A surface that mixes arginines, nonpolar patches and exposed backbone poses a threefold chemical problem: a partner must accommodate the charge, cover the hydrocarbon and replace the hydrogen bonds of displaced water. Here such a surface belonged to the reductase component of p-hydroxyphenylacetate 3-hydroxylase from Burkholderiales, and the partner was a 74-residue minibinder.

Target sequence: MDAPTSAALRAALGRFATGVTIVTTRAPDGAPVGLTVNSFNSVSLQPPLVLWSLARASRARVVFEAGSHWAVHVLRADQRALAQRFARRDADRWAGVAWTEGAGGVPLLPQALAWFECRAVQILPGGDHLILLGEVLRCRSAEGEPLLYHRGAFAALAPGQSTCTASNAGCSASSQ

Starting binder: QKEFSKKEIRFLKRFLEHLIENGFFDEEEAEEVFRELEEKRKNNGYSLEELIDDFKEEYFDGFEFYFDFDDLDD

Computed backbone of the complex, before any changes:
């Protein structure tokens, strides 16, 4: 039985629409660390557990392996620029980004749609990735539309399906 | 020293156009990357897949794009 080609696997994985997140931690020298991921998923409600995957090739690998805490931020549809920024290896990714301190001193991005402050529980091998399991210490959510990722592209919920506007007869007055 | 085939050029152009459409690069940056990958192909003989993986590692921090380029498999 032959393994799937890389192309076939990527095509199939791309069909699974996800949200987009930024995961943050703090380096030992105090520098904020963060990266955009779309591998976030729930694991358990009791205890409250979540996970995500980190490429072994990531420059953030050592920091996350050593860190006791990290935070996950679910991005809004209007935070596409922030998602792009934290996906790229720019020299000054954090310039002009407002953040506050959370559990373990990790950066929190308070404009996100939701966030989860986590204590690191376990790191598991996942082939060319590491799987990071965390226990949620605190979480918050806000109103808004999520940023989505599907078939290699950022996406959003269809405008006509999430709200009615004043220009649409009879439907948007109650929901705006 | 190898050059990209027509099929490989189409794939690479669609990949870079997708990055532009998603706001990761502007056109000037994409042209610079295209030239960089052409140079690496000529100098080192890497496959297109190897070049794209290296590019992703150099410019992105583990974010996986999952591009759908089915029409390049014809």
């Amino acid at each position: 039985m032959d393994a799937p080609t890389s192309a076939a696997l990527r095509a199939a994985l791309g069909r699974f629409a996800t949200g987009v997140t930024i995961v943050t931690t703090r380096a030992p020298d105090g520098a904020p660390v963060g990266l955009t991921v779309n591998s976030f998923n729930s694991v358990s409600l009791q205890p409250p557990l979540v996970l995500w995957s980190l490429a072994r090739a990531s420059r953030a690998r050592v920091v996350f392996e050593a860190g006791s805490h990290w935070a996950v931020h679910v991005l809004r549809a209007d935070q596409r620029a922030l998602a792009q920024r934290f996906a790229r290896r720019d020299a000054d990714r954090w310039a002009g980004v407002a953040w506050t301190e959370g559990a373990g001193g990790v950066p929190l991005l308070p404009q996100a749609l939701a966030w989860f402050e986590c204590r690191a529980v376990q790191i598991l091998p996942g082939g060319d990735h590491l799987i990071l399991l965390g226990e949620v210490l605190r979480c918050r959510s806000a109103e808004g539309e999520p940023l989505l990722y599907h078939r290699g592209a950022f996406a959003a919920l269809a405008p006509g399906q999430s709200t009615c506007t004043a220009s649409n007869a009879g439907c948007s007055a109650s929901s705006q | 020293q190898k050059e990209f085939s027509k099929k490989e050029i189409r794939f690479l152009k669609r990949f870079l156009e997708h990055l532009i459409e998603n706001g990761f690069f502007d056109e000037e940056e994409a042209e610079e990357v295209f030239r960089e990958l052409e140079e690496k192909r000529k100098n080192n003989g890497y496959s297109l897949e190897e070049l794209i993986d290296d590019f992703k590692e150099e410019y992105f921090d583990g974010f996986e794009f999952y591009f759908d380029f089915d029409d390049l498999d014809d």

All structures and binding effects were model predictions, from which experiments might differ. Each variant was made from the current lead, initially the starting binder, and mutations always concerned binder residues.

## Variant 1: position 60

When introduced into the binder, phenylalanine 60 to isoleucine impaired predicted binding. This loop phenylalanine had rested against the target's Ala87 and Arg88, with its backbone hydrogen-bonded to Arg89. The variant could not be placed reliably, so a need for the flat ring was only an inference. The starting binder remained the current lead.

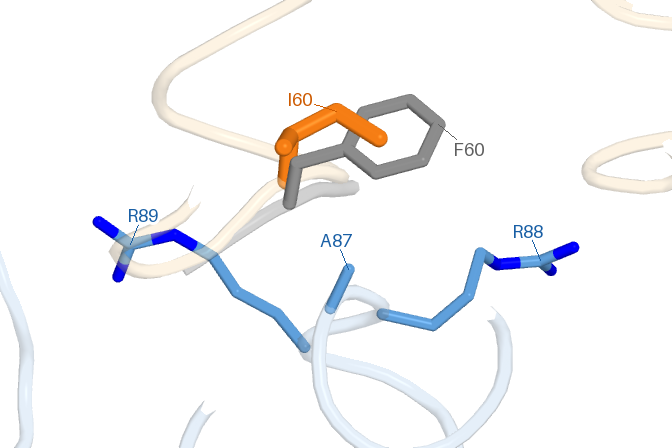
Phenylalanine 60 to isoleucine, with the old side chain gray, the new one orange and target Ala87, Arg88 and Arg89 blue. These views use one predicted model apiece and draw its polar contacts as dashes; the description keeps to bonds found in a majority of the models.

## Variant 2: positions 49 and 67

Glutamate 49 to aspartate with phenylalanine 67 to tyrosine gave a better prediction than the current lead. Phe67 had only grazed target Gly152, whereas Tyr67 lay against target Arg10. Nearby, backbone hydrogen bonding to target Tyr149 passed from binder Phe65 to Glu64 and Tyr66, and Tyr66 also bonded to target Gly152. Position 49 had no steady contact either way, suggesting that the resettled loop mattered more, although neither mutation was isolated. Both were carried forward.

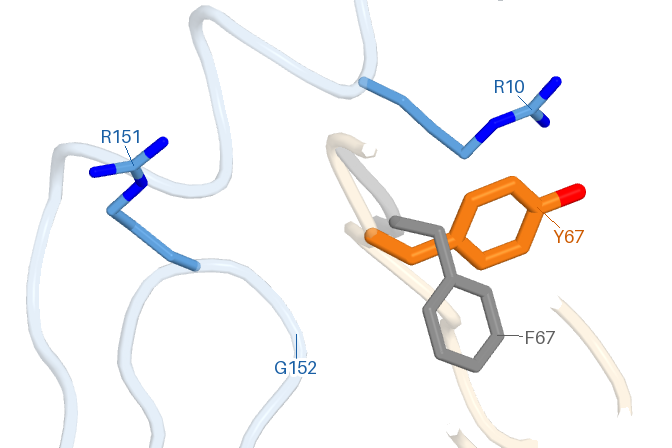
Phenylalanine 67 to tyrosine, with target Arg10, Arg151 and Gly152.

## Variant 3: positions 22, 23, 60 and 61

Given asparagine 22 to serine, glycine 23 to glutamine, phenylalanine 60 to methionine and aspartate 61 to tyrosine, predicted binding dropped steeply. Asp61 had formed a salt bridge with target Arg93 and hydrogen bonds to Ser58 and the Arg59 backbone, while Asn22 had bonded to the backbone of target Phe154. Losing the carboxylate was plausibly costly, but four mutations and no dependable pose left the cause open. None was kept.

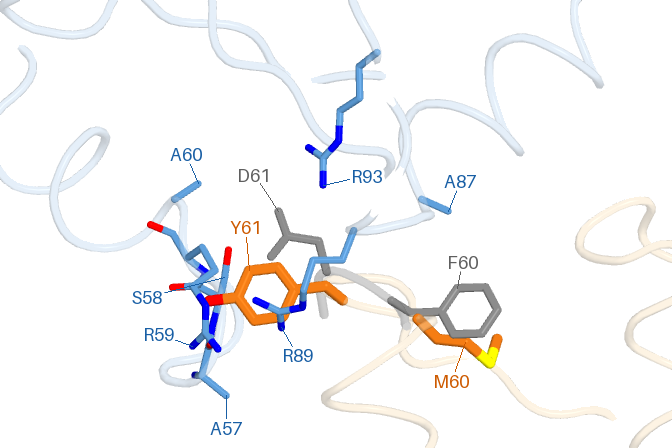
Aspartate 61 to tyrosine and phenylalanine 60 to methionine, laid onto the earlier pose beside target Ser58, Arg59, Ala87, Arg89 and Arg93.

## Variant 4: positions 24 and 67

Phenylalanine 24 to glutamine with tyrosine 67 to glutamate appeared highly detrimental to modelled binding. Phe24 had covered target Gln84 and Phe154, and Tyr67 had leaned on target Arg10. Flexible polar side chains probably replaced these broad surfaces poorly, even with an acid offered to the arginine, but no trustworthy pose emerged to show it. The current lead stood.

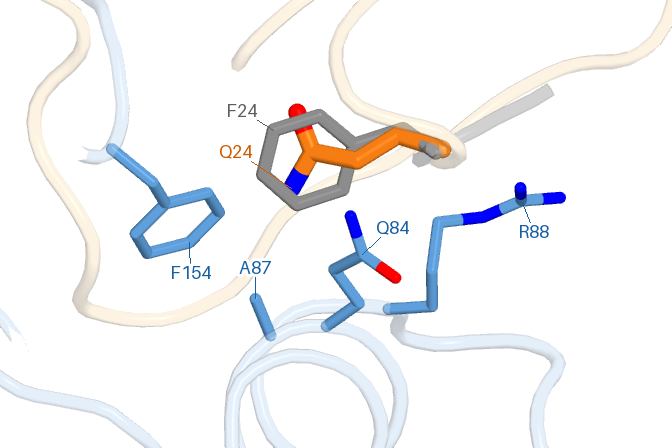
Phenylalanine 24 to glutamine, with target Gln84, Ala87, Arg88 and Phe154.

## Variant 5: positions 22, 49, 56 and 64

The variant combining asparagine 22 to glutamine, aspartate 49 back to glutamate, lysine 56 to leucine and glutamate 64 to lysine was expected to bind more strongly than the current lead. In the binder's third helix, Leu56 removed a positive charge beside target Arg10, and Asp53 gained a salt bridge to that arginine and a hydrogen bond to target Ser6. Glu49 reached the backbone of target Ser6 and Ala7.

Lys64 stayed against target His129, but the position exchanged hydrogen bonds with target His129 and Tyr149 for others with Ser53 and Asn38. Gln22 preserved the asparagine's hydrogen bonds while losing its packing against target Phe154. Relief of repulsion was a likely contributor, though no mutation could be credited alone. All four were adopted.

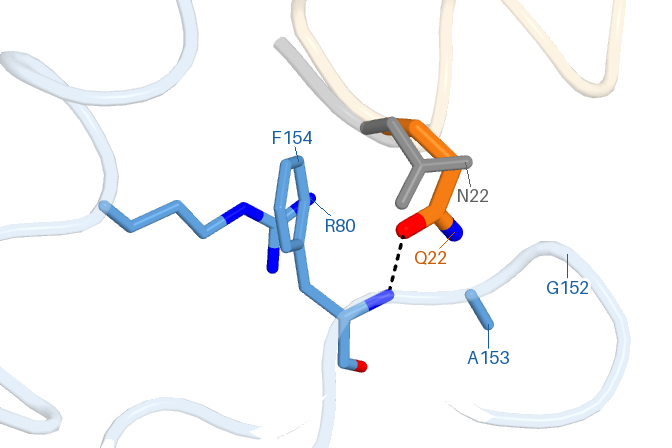
Asparagine 22 to glutamine, with target Arg80, Gly152, Ala153 and Phe154.

## Variant 6: position 18

With histidine 18 to leucine, the binder ranked above the current lead in predicted binding. This first-helix histidine had hydrogen-bonded to the backbone of target Gly152, and leucine simply lay over the same residue. Glycine leaves its backbone accessible, and covering it may have been worth more than a hydrogen bond contested by water. Leu18 was retained.

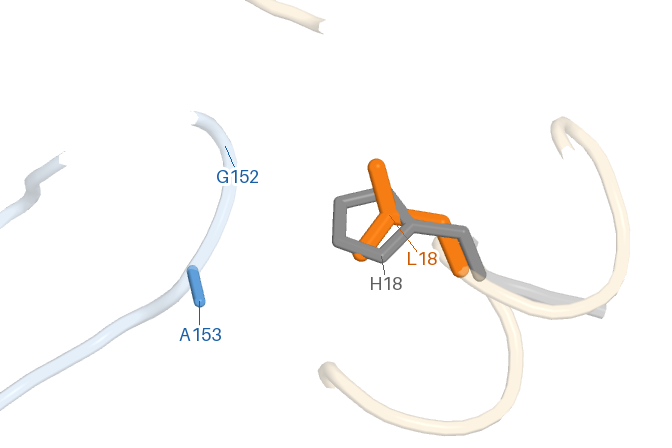
Histidine 18 to leucine, with target Gly152 and Ala153.

## Variant 7: positions 18 and 64

Introduced together, leucine 18 to lysine and lysine 64 to leucine impaired computed binding. Lys18 traded the cover over target Gly152 for a hydrogen bond to the Arg151 backbone. Leu64 kept its backbone bond to target Asn38 but lost Ser53 and His129. Each position had apparently received less suitable chemistry, although their shares could not be separated. Both mutations were discarded.

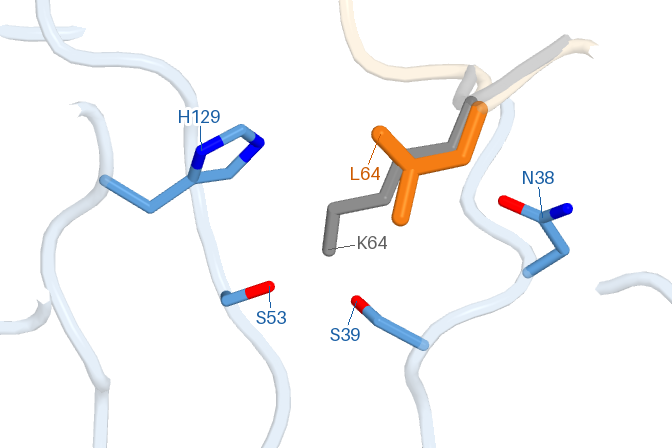
Lysine 64 to leucine, with target Asn38, Ser39, Ser53 and His129.

## Variant 8: positions 63 and 69

Phenylalanine 63 to methionine with phenylalanine 69 to leucine was computed to be about equivalent to the current lead. Met63 preserved the backbone pairing with target Thr36 and the packing against Thr36 and Tyr149, touching Ala87 in place of Asn38. Position 69 had no persistent contact before or after. Methionine seemed an adequate substitute for the ring, but the current lead was unchanged.

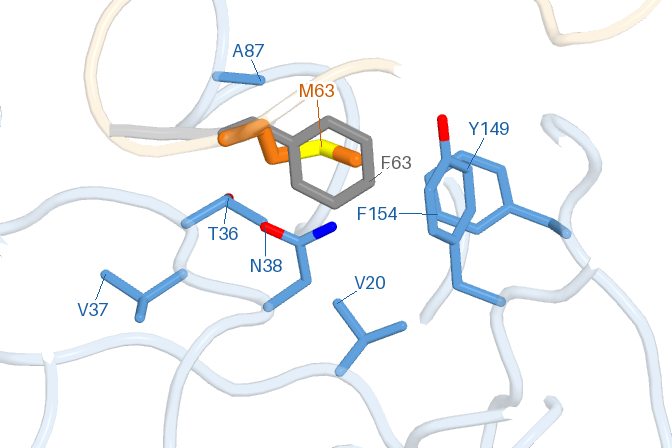
Phenylalanine 63 to methionine, among target Thr36, Asn38, Ala87 and Tyr149.

## Variant 9: positions 25 and 60

Given phenylalanine 25 to glutamate and phenylalanine 60 to valine, predicted binding fell. Both rings had pressed against target Arg88, whereas their replacements only brushed the target. Backbone hydrogen bonds from binder residues 57, 59 and 60 to target Arg89 disappeared, and new contacts elsewhere apparently did not compensate. As with isoleucine, a β-branched residue at position 60 may have supported this stretch poorly. Neither mutation was kept.

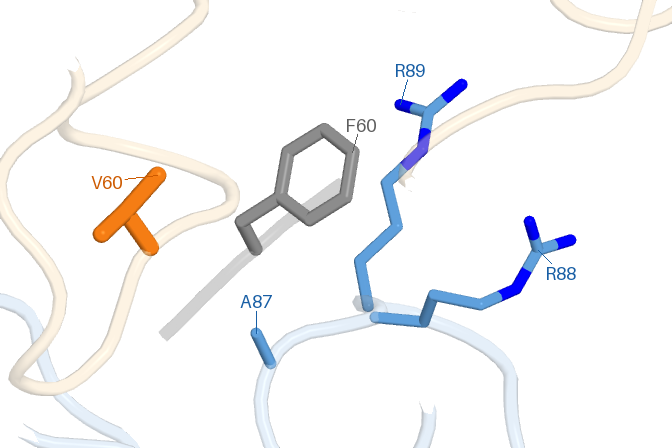
Phenylalanine 60 to valine, with target Ala87, Arg88 and Arg89.

## Variant 10: position 74

Aspartate 74 to asparagine appeared inconsequential for modelled binding. The binder's last residue had no steady target contact in either form, so its charge presumably mattered little. The current lead kept its aspartate.

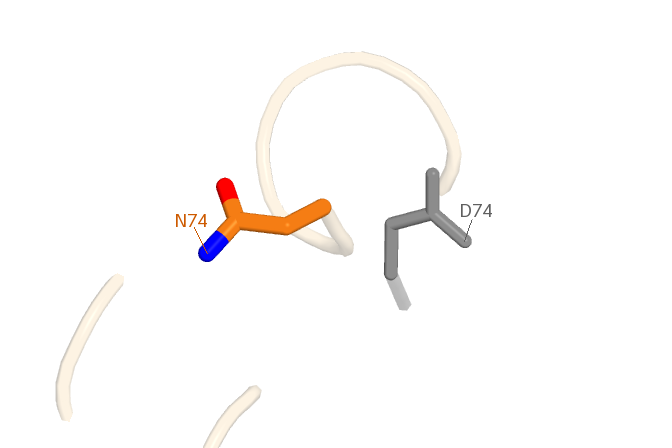
Aspartate 74 to asparagine, with the old binder laid onto the new pose and no target residue near enough to draw.

## Variant 11: position 63

The phenylalanine 63 to leucine variant was expected to bind more weakly than the current lead. Leu63 retained the backbone bond to target Thr36 and reached Ala87, but no longer packed against the threonine. Binder Leu18, Phe25 and Glu57 also lost packing, although other contacts formed. The shorter, forked side chain may have shifted how the binder sat, suggesting that nonpolar character alone was insufficient. It was set aside.

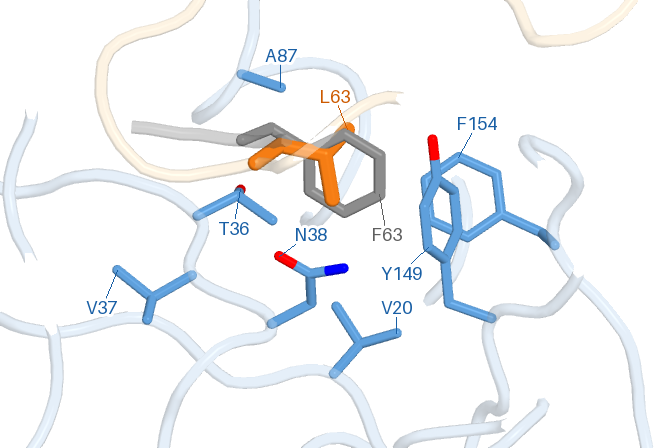
Phenylalanine 63 to leucine, among target Thr36, Asn38, Ala87 and Tyr149.

## Variant 12: positions 25 and 63

With phenylalanine 25 to leucine and phenylalanine 63 to methionine, the binder was predicted to rank above the current lead. Met63 again fitted against target Thr36, Ala87 and Tyr149. Leu25 largely released target Arg88, while binder Phe24 gained contact with target Ala87. Because methionine had been neutral in variant 8, Leu25 or the combination probably made the difference. The contacts did not fully explain it, since Phe24 had made the same gain in poorer variants. Both mutations were carried forward.

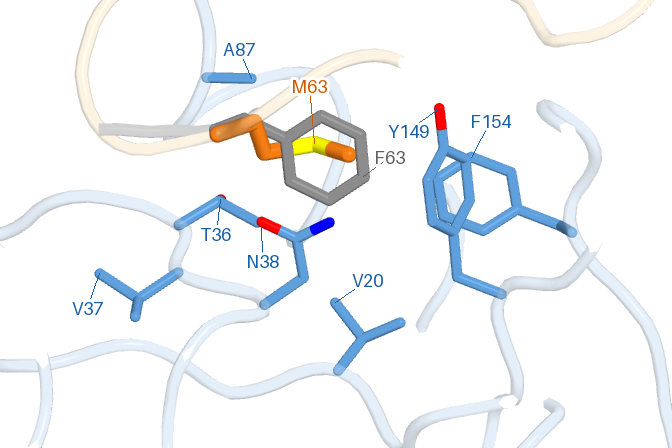
Phenylalanine 63 to methionine, with target Thr36, Ala87, Tyr149 and Phe154.

## Variant 13: positions 59 and 64

When introduced, tyrosine 59 to glutamine and lysine 64 to leucine impaired predicted binding. Gln59 maintained the backbone pairing with target Arg89, but Leu64 again lost target Ser53 and His129, while binder Tyr67 gained a hydrogen bond to target Arg10. The repetition pointed to a need for a polar tip at position 64, although leucine was never tested there alone. The current lead stood.

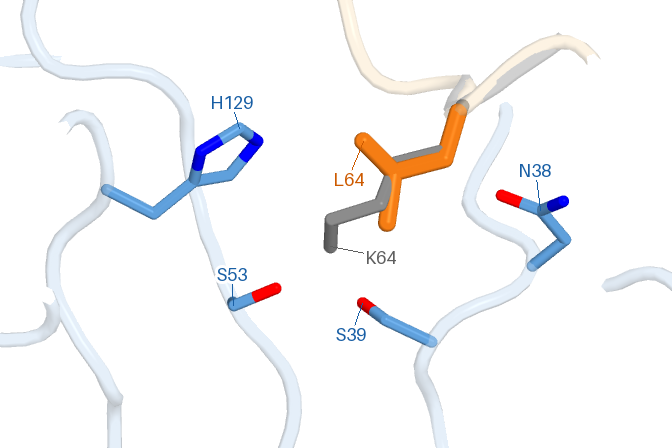
Lysine 64 to leucine, beside target Asn38, Ser39, Ser53 and His129.

## Variant 14: positions 63 and 64

Methionine 63 to tyrosine with lysine 64 to histidine gave a far worse prediction than the current lead. Local contacts scarcely explained the size of the loss: Tyr63 exchanged target Ala87 for Asn38 and Phe154, and His64 kept the lysine's partners while adding target Ser39. Farther away, binder Leu18 and Glu57 lost packing, and Tyr59 lost its backbone bond to target Arg89. Two adjacent rings may have displaced the surrounding interface. Neither was retained.

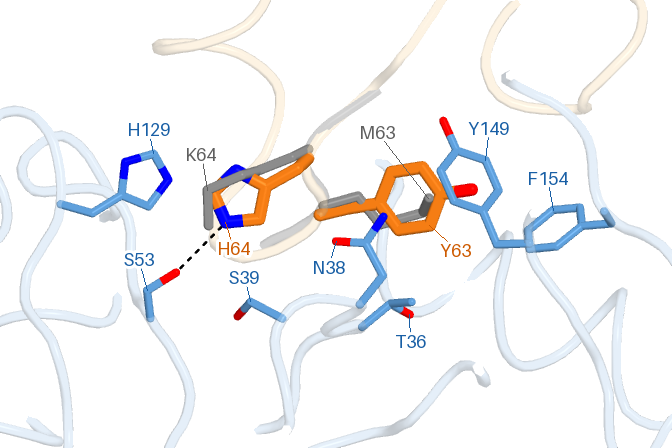
Methionine 63 to tyrosine and lysine 64 to histidine, with target Thr36, Asn38, Ser53, His129, Tyr149 and Phe154.

## Variant 15: positions 44 and 57

Given asparagine 44 to threonine and glutamate 57 to proline, computed binding dropped. Position 44 made no lasting contact in either form. Glu57 had rested on target Ala57 and bonded through its backbone to Arg89, whereas proline only skimmed the surface. Binder Tyr59 also lost its bond to that arginine, and Phe60 left target Ala87. Proline, lacking an amide hydrogen, probably distorted the end of the third helix. The variant was discarded.

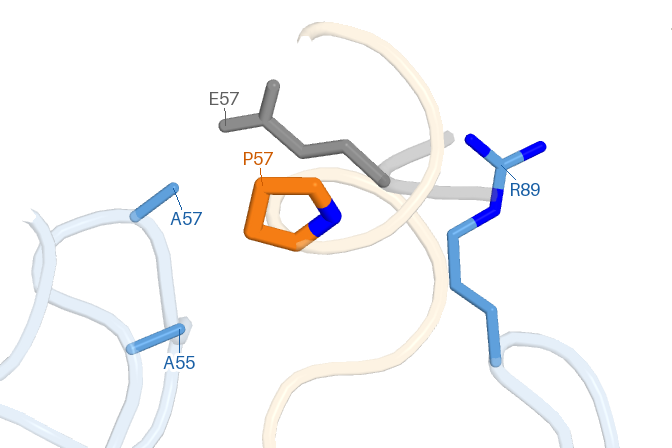
Glutamate 57 to proline, with target Ala55, Ala57 and Arg89.

## The resulting binder

Variant 12 was the best design overall, and its predicted binding ranked far above that of the starting binder.

Final sequence: QKEFSKKEIRFLKRFLELLIEQGFLDEEEAEEVFRELEEKRKNNGYSLEELIDDFLEEYFDGMKFYYDFDDLDD

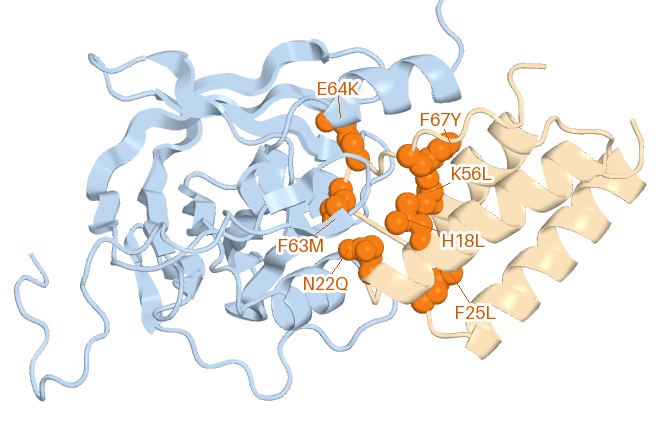
The final complex, with the target pale blue, the binder pale orange and side chains differing from the start as orange spheres.

The predictions favored an interface carried largely by binder residues 57 to 68, with backbone hydrogen bonds to target Thr36, Asn38, Ala87, Arg89 and Tyr149. Along this stretch they preferred phenylalanine at 60, aspartate at 61, methionine or phenylalanine at 63, lysine at 64 and tyrosine at 67, though most were judged in combination. Binder Tyr66 covered target Leu13 and Gly14, and Asp68 paired with target Arg15 and Arg151, but neither was varied. Support came from leucine at 18, an amide at 22, an aromatic ring at 24 beside leucine at 25, and acids at 29, 49 and 53.

The predictions argued against a positive charge at binder position 56, β-branching at 60, proline at 57, leucine at 63 or 64, and tyrosine at 63 paired with histidine at 64. Nor did they reward acids placed indiscriminately: both variants that replaced a ring lying on a target arginine with glutamate fared worse, suggesting that these arginines served as packing surfaces as well as charges.